# Shaping a minibinder against a TfoX-like protein

The target is a TfoX-like protein from Hyphomicrobiaceae.

Target sequence: MSSANDDLLQILKDALEREGFVRGGRMFGGVGVYFDGTFFAIITGGTIYLKTSEGMRARFEAERSQPFSYQTKSGRTQLTSYWRLPERLLDDVDELRDWARASIDAAREFAASKQRKPTTAKPKAARKTKSAARSSR

Starting binder: SPPPVTLRSLERIFAAMYAVAFSVALEAEDGEPVPEELIEAGVRALRAAGRRVEDARAQGKLGLYREFSRAHREAAEEYEEIVRRIRQ

In silico complex, binder last:
């Protein structure tokens, strides 16, 4: 279905080769990307989307990136925890590594907040901009 | 009779299907509750893509049918597994 997705996975593997183990898993015709077991990115339609904390948002906005979105009959909805990697970074391995590290840190922080207590449930609703006031936890 | 099936038309409907399916998977991976409306949107998107794949068969586009029927089956199986986990 897409060798472009395999090429992008390899670019992430190369950027992070001295950092740890990058693995891709099949996900709906694309790839879910893990670093040392931490899910931090997806690759779909020839595009990388990175797990993104609220603190990272400004750098994506400065690059005129957009969050992952999908259409339903209610309208278009965004997943603001995943943002498109700026295409220019595919040609700058050092900066790509920095963005990927930040994304991995965000994913680890998110996972750690879910593990504070076994069975701790977080109140979660449809993703909307109201979460900007409640923080990303 | 339905409009002619082309590679571009199949790619377009599959892209829409994948975007909804990815959204369900990402919400589940993040440990978020997945709204029933989103789950049902994925079911509808899978069904719509399946109909277009069958249109390819009916129109004699056997190469497109063969390729996209495999892709559709794989997506449907992945989706069913994710929904099963969400609903445990």
């Amino acid at each position: 279905m897409s060798s472009a997705n395999d090429d992008l996975l390899q670019i992430l593997k190369d950027a992070l080769e001295r950092e740890g183990f990058v693995r891709g898993g099949r996900m709906f015709g694309g790839v879910g990307v893990y670093f040392d077991g931490t899910f931090f990115a997806i690759i779909t339609g020839g595009t990388i989307y990175l797990k993104t904390s609220e603190g990272m948002r400004a750098r994506f906005e400065a690059e005129r990136s957009q969050p992952f979105s999908y259409q339903t009959k209610s309208g278009r909805t965004q997943l603001t925890s995943y943002w498109r990697l700026p295409e220019r970074l595919l040609d700058d391995v050092d900066e790509l590594r920095d963005w990927a590290r930040a994304s991995i840190d965000a994913a680890r922080e998110f996972a750690a907040s879910k593990q504070r207590k076994p069975t701790t449930a977080k109140p979660k609703a449809a993703r909307k901009t109201k979460s900007a006031a409640r923080s990303s936890r | 009779s339905p409009p002619p099936v082309t590679l571009r038309s199949l790619e377009r409907i599959f892209a829409a299907m994948y975007a909804v399916a990815f959204s369900v998977a990402l919400e589940a991976e993040d440990g978020e509750p997945v709204p029933e409306e989103l789950i049902e949107a994925g079911v509808r998107a899978l069904r719509a893509a399946g109909r277009r794949v069958e249109d390819a068969r009916a129109q004699g586009k056997l190469g497109l049918y063969r390729e996209f029927s495999r892709a559709h089956r794989e997506a449907a199986e992945e989706y069913e597994e994710i929904v099963r986990r969400i609903r445990q």

Every structure and outcome here is computed, so the rankings reflect prediction rather than measurement.

## Helix 1 beside the target's Phe39 and Tyr70

What happens when the binder's helix 1 takes the substitution Glu29 to Ile?

Result: The mutant ranks far better than the start and becomes the incumbent, the design to build on and to beat. Both side chains lie against the target's Phe39, so the partner stays while the chemistry changes. An aromatic ring is probably better matched by isoleucine's hydrocarbon than by a carboxylate, which is costly to shield from water.

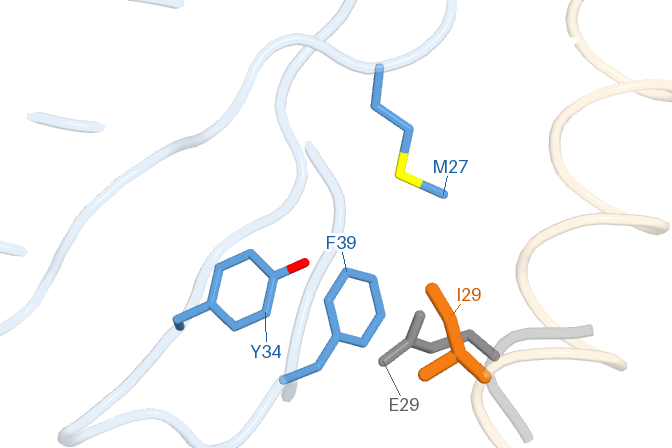
Glu29 to Ile, with the old side chain in gray, the new in orange, and the target's Met27, Tyr34 and Phe39 in blue. The close-ups each come from a single predicted structure, whose polar contacts are dashed; the text counts only contacts that most of the models share.

How does Ser23 to Ala, on the same helix, fare?

Result: It ranks better and is carried forward. Alanine rests on the target's Tyr70, as serine did. Dropping the hydroxyl may suit that ring, and alanine also favors a helical backbone more than serine does. The gain comes even though the binder's Asp30 loses a hydrogen bond to the target's Ser81.

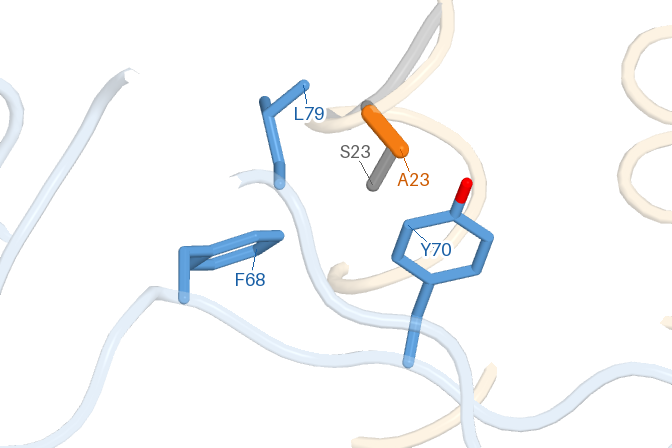
Ser23 to Ala, near the target's Phe68, Tyr70 and Leu79.

## Around the target's Phe28, Tyr70 and Leu79

What does Ile82 to Leu do in the binder's helix 3?

Result: The ranking is about the same, so the incumbent stays. Either isomer offers a nonpolar surface to the target's Phe28. New contacts appear from the binder's Arg44 and Glu78 to the target's Lys73 and Met27, respectively, without evident benefit.

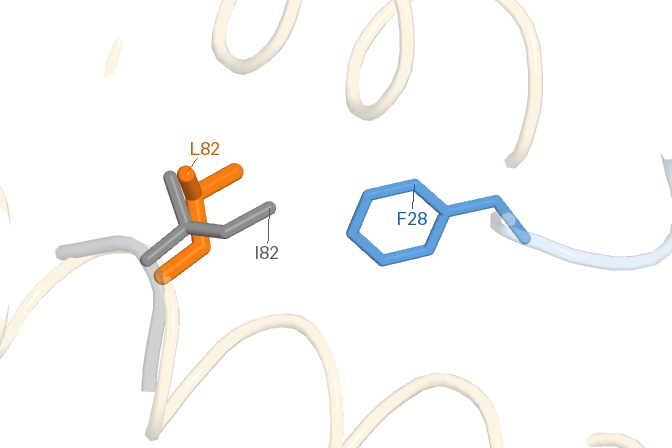
Ile82 to Leu, beside the target's Phe28.

What about combining Leu38 to Tyr and Ala41 to Thr in helix 2 with Ile82 to Val?

Result: This mutant ranks worse and is dropped. Where Leu38 sat against the target's Tyr70, tyrosine only grazes it. Thr41 brushes the target's Gln71 and Thr72, hardly more engaged than alanine was, and Val82 still meets the target's Phe28. Looser packing at position 38 could contribute, but the substitutions cannot be judged separately.

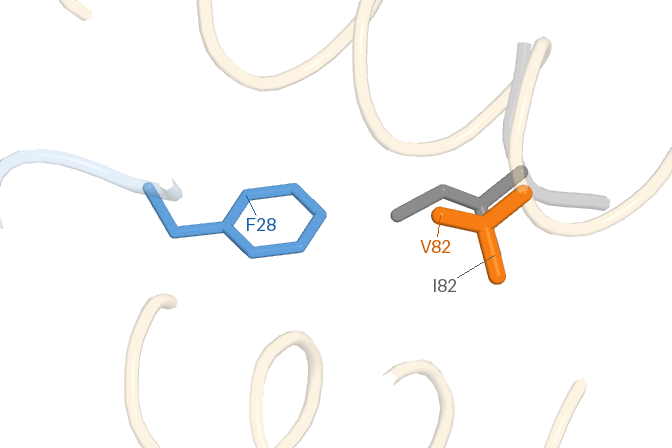
Ile82 to Val, with the target's Phe28.

Does Glu27 to Leu, in the binder's helix 1, change the ranking?

Result: The mutant comes out roughly level and is not kept. Leucine takes over glutamate's contact with the target's Leu79. Although this resembles the swap at position 29, removing a charge beside a nonpolar residue does not always pay. Perhaps glutamate can keep its charged tip in water here.

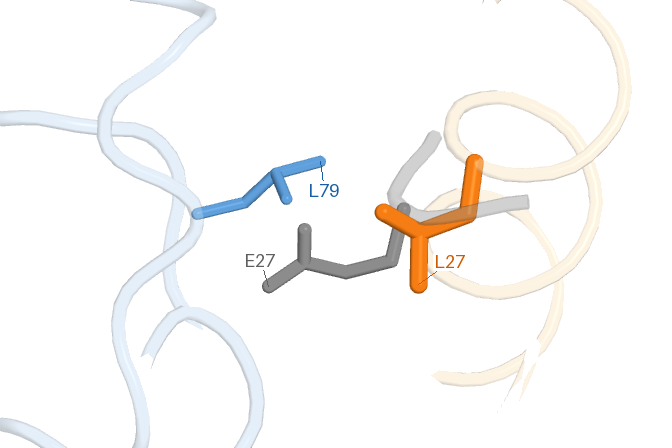
Glu27 to Leu, next to the target's Leu79.

How does Leu38 to Val play out in helix 2?

Result: It ranks alongside the incumbent, which remains in place. The shorter valine still reaches the target's Tyr70, suggesting that a modest aliphatic side chain is enough. Elsewhere, the binder's Asp30 stops packing against the target's Tyr82, at no apparent net cost.

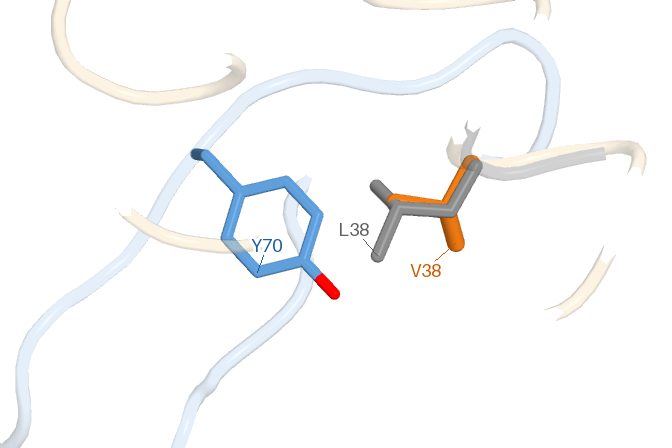
Leu38 to Val beside the target's Tyr70, with the old binder laid onto the new pose.

What follows from Ala19 to Tyr in helix 1?

Result: The mutant ranks far worse, and alanine stays. Ala19 nestles against the target's Phe68 and Tyr70. Tyrosine touches the same rings, but the binder shifts on the target, and a hydrogen bond gained between its Glu37 and the target's Ser74 does not rescue it. The likely trouble is that so large a ring cannot fit without displacing the helix.

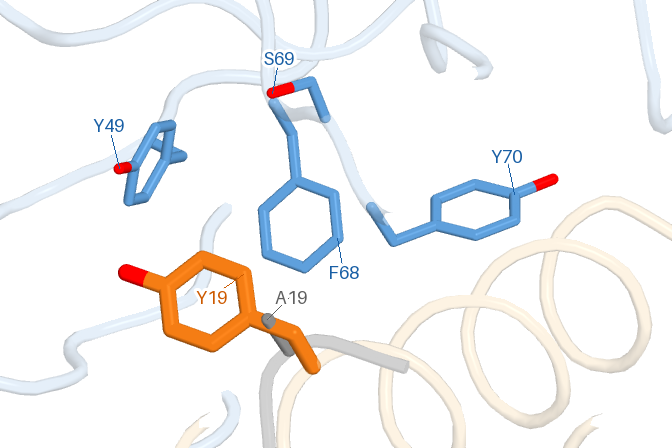
Ala19 to Tyr, among the target's Tyr49, Phe68, Ser69 and Tyr70.

Where does a mutant with Ala19 to Met, Asp30 to Ser and Leu38 to Phe land?

Result: It ranks far worse and is discarded. Met19 has no stable partner, whereas alanine met the target's Phe68 and Tyr70. Ser30 gives up aspartate's salt bridge to the target's Lys51 and hydrogen bond to its Tyr82. Phe38 leaves the target's Tyr70 for Thr77. The binder's Glu32 also loses its salt bridge to the target's Lys114, though helix 1 picks up contacts with the target's Met27 and Phe28. Lost charge pairs and disturbed packing are both plausible causes, and no single substitution can take the blame.

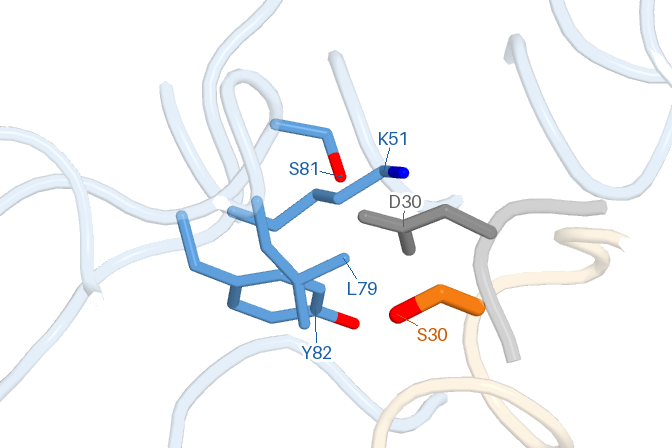
Asp30 to Ser, with the target's Lys51, Leu79, Ser81 and Tyr82.

## The nonpolar face of helix 1

What is the effect of Ala21 to Tyr?

Result: The design ranks worse, so Ala21 is retained. Both residues contact the target's Phe28, and the binder's Arg44 now presses against the target's Lys73. The contacts offer no clear explanation, though a second ring may crowd Phe28 where a methyl group fits easily.

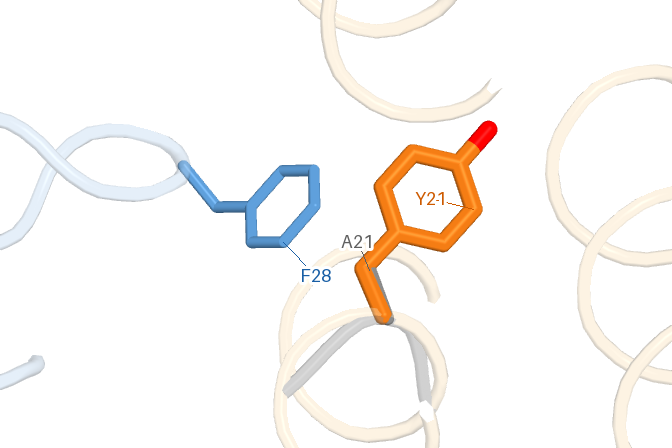
Ala21 to Tyr, beside the target's Phe28.

What happens with Ile29 to Glu, which restores the starting residue?

Result: The reversal ranks worse, and the incumbent keeps isoleucine. Glutamate still lies on the target's Phe39, and the binder's Arg44 again meets the target's Lys73. Tested in both directions, position 29 appears to prefer a nonpolar side chain to an acid.

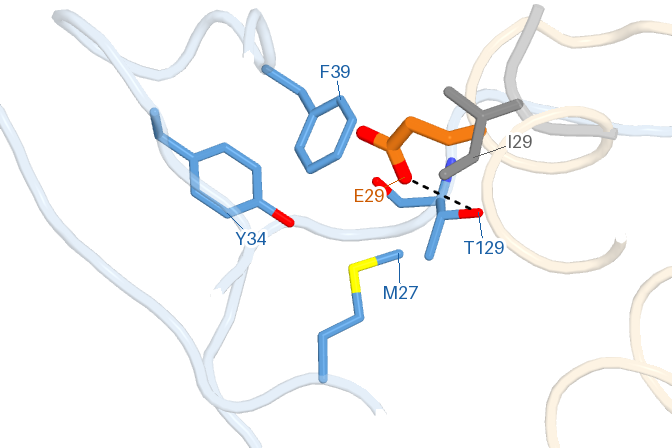
Ile29 to Glu, near the target's Met27, Tyr34 and Phe39.

How do Phe22 to Ile, Glu27 to Leu and Ile82 to Leu perform together?

Result: The combination ranks better, and all three enter the incumbent. Ile22 keeps phenylalanine's contacts with the target's Phe28, Ile42, Thr44 and Phe68, while the target's Met27 passes to the binder's Leu26. Leu27 only skims the target's Leu79, and Leu82 stays on its Phe28. Each leucine substitution was neutral alone, which points toward a better fit of the smaller Ile22. That change is not tested by itself, however, so a joint effect remains possible.

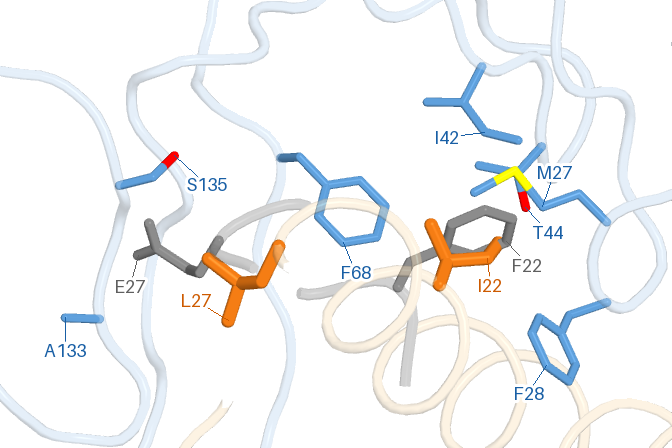
Phe22 to Ile and Glu27 to Leu, with target residues including Met27, Phe28, Ile42, Thr44 and Phe68.

Does Ile29 to Val make a difference?

Result: The two designs rank about equally, and Ile29 stays. Valine maintains the contact with the target's Phe39, while the binder's Ala25 replaces its Leu26 against the target's Met27. Nonpolar character seems to matter more at position 29 than one extra carbon.

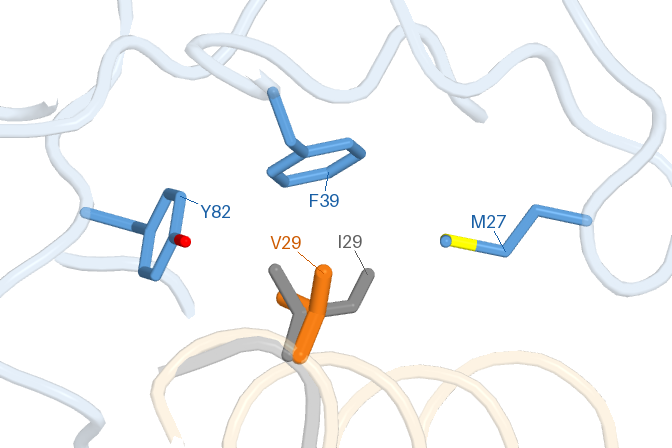
Ile29 to Val, near the target's Met27, Phe39 and Tyr82.

## The target's Phe28 loop and neighboring strands

What comes of Tyr18 to Asn in the binder's helix 1?

Result: The ranking holds about steady, leaving the incumbent unchanged. Tyrosine covers the target's Phe28 and Gly29. Asparagine lets go of Gly29, but still touches Phe28 and hydrogen bonds to its backbone. The polar contact may offset the lost ring surface.

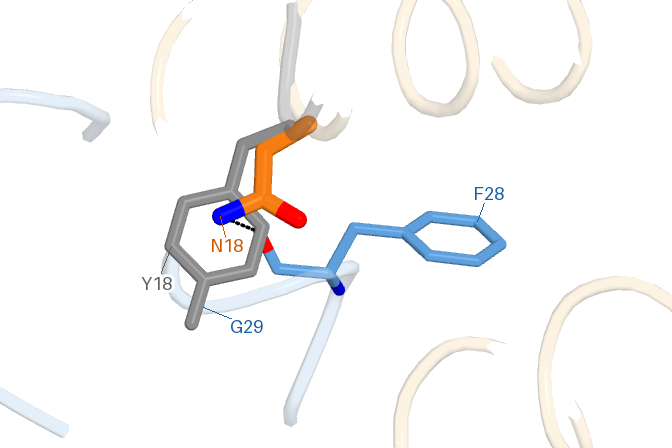
Tyr18 to Asn, beside the target's Phe28 and Gly29.

And Ile22 to Arg with Leu27 to Gln, plus Glu78 to Asp in helix 3?

Result: This set ranks worse and is left behind. Arg22 hydrogen bonds to the target's Thr44 and Phe28 backbone but loses isoleucine's contact with Phe68. Gln27 hydrogen bonds to the target's Tyr70, which the binder's Ala19 and Val20 no longer touch. Asp78 trades a hydrogen bond to the target's Phe28 backbone for a salt bridge with its Arg26. A charge in a largely nonpolar patch, along with the lost packing, may outweigh the new polar bonds, though each substitution's share is unknown.

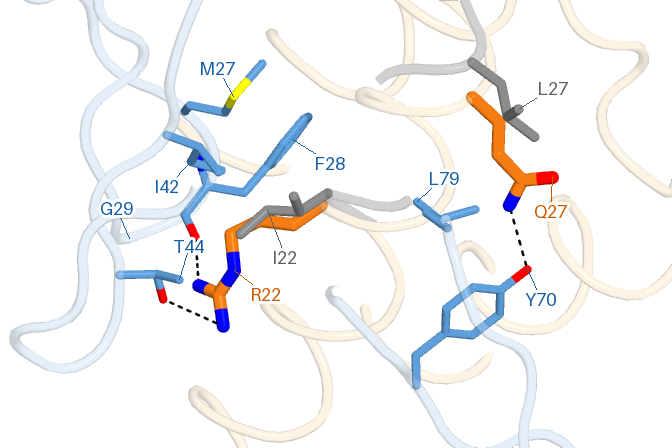
Ile22 to Arg and Leu27 to Gln, with target residues including Phe28, Ile42, Thr44, Tyr70 and Leu79.

How does the binder respond to Leu26 to Val in helix 1?

Result: It ranks much as before, so leucine remains. Valine still reaches the target's Phe39, Ile42, Leu79 and Tyr82, but not Met27. Neighbors may take up the slack, since the binder's Ile22 now meets that methionine and its Ala23 meets the target's Leu79.

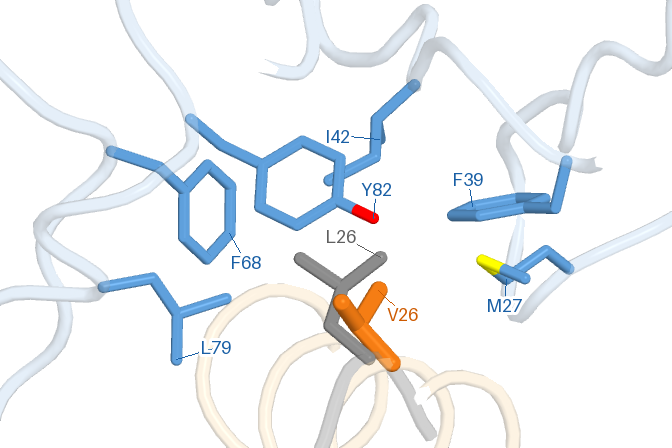
Leu26 to Val, among the target's Met27, Phe39, Ile42, Phe68, Leu79 and Tyr82.

What do Ala19 to Asn and Leu27 to Arg do alongside Tyr79 to Phe in helix 3?

Result: The mutant roughly ties with the incumbent and is not adopted. Asn19 keeps alanine's contact with the target's Tyr70, adds Phe68 and hydrogen bonds to the Ser69 backbone. Arg27, like leucine, hardly reaches the target's Leu79, and Phe79 preserves the contact with its Phe28. The binder's Leu26 loses the target's Ile42. In this company at least, position 19 seems to have room for a compact polar residue.

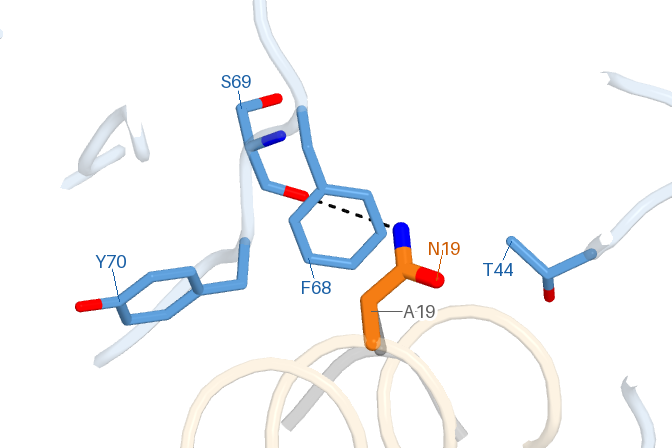
Ala19 to Asn, near the target's Thr44, Phe68, Ser69 and Tyr70.

## The whole interface

The best design carries Phe22 to Ile, Ser23 to Ala, Glu27 to Leu, Glu29 to Ile and Ile82 to Leu. It ranks far better than the start, and its interface is predicted with confidence.

Final binder: SPPPVTLRSLERIFAAMYAVAIAVALLAIDGEPVPEELIEAGVRALRAAGRRVEDARAQGKLGLYREFSRAHREAAEEYEELVRRIRQ

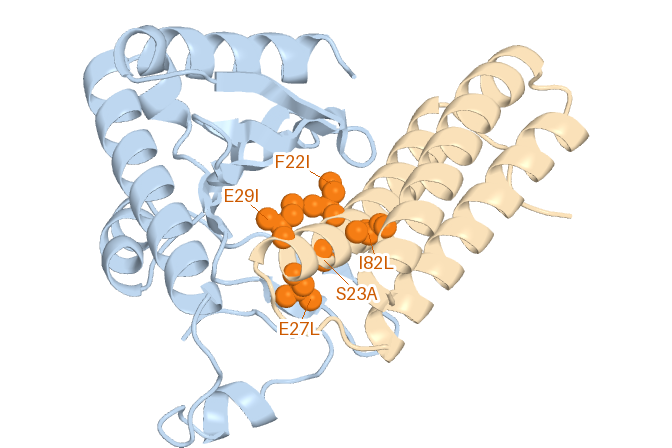
The final complex, with the target in pale blue, the binder in pale orange and the side chains that differ from the start as orange spheres.

The predictions favor a binder that presents a nonpolar face on helix 1. Its Ile22 and Leu26 cover the target's patch around Ile42, and its Ile29 meets the target's Phe39. Valine serves about as well at 26 or 29. Small residues suit the positions next to the target's rings: alanine at 21 against Phe28, and at 19 and 23 against Tyr70. Binder residues 18, 78, 79 and 82 gather around that same Phe28, with some latitude at 18, 79 and 82. Leucine or valine works at 38, and position 27 accepts varied chemistry.

At the polar rim, the best design pairs its Asp30 with the target's Lys51 and Tyr82, and its Glu32 with the target's Lys114. These contacts look worth keeping, although neither residue is tested alone. The predictions argue against glutamate at binder position 29, serine at 23 and tyrosine at 19 or 21, and more tentatively against arginine at 22 or giving up nonpolar packing for extra hydrogen bonds.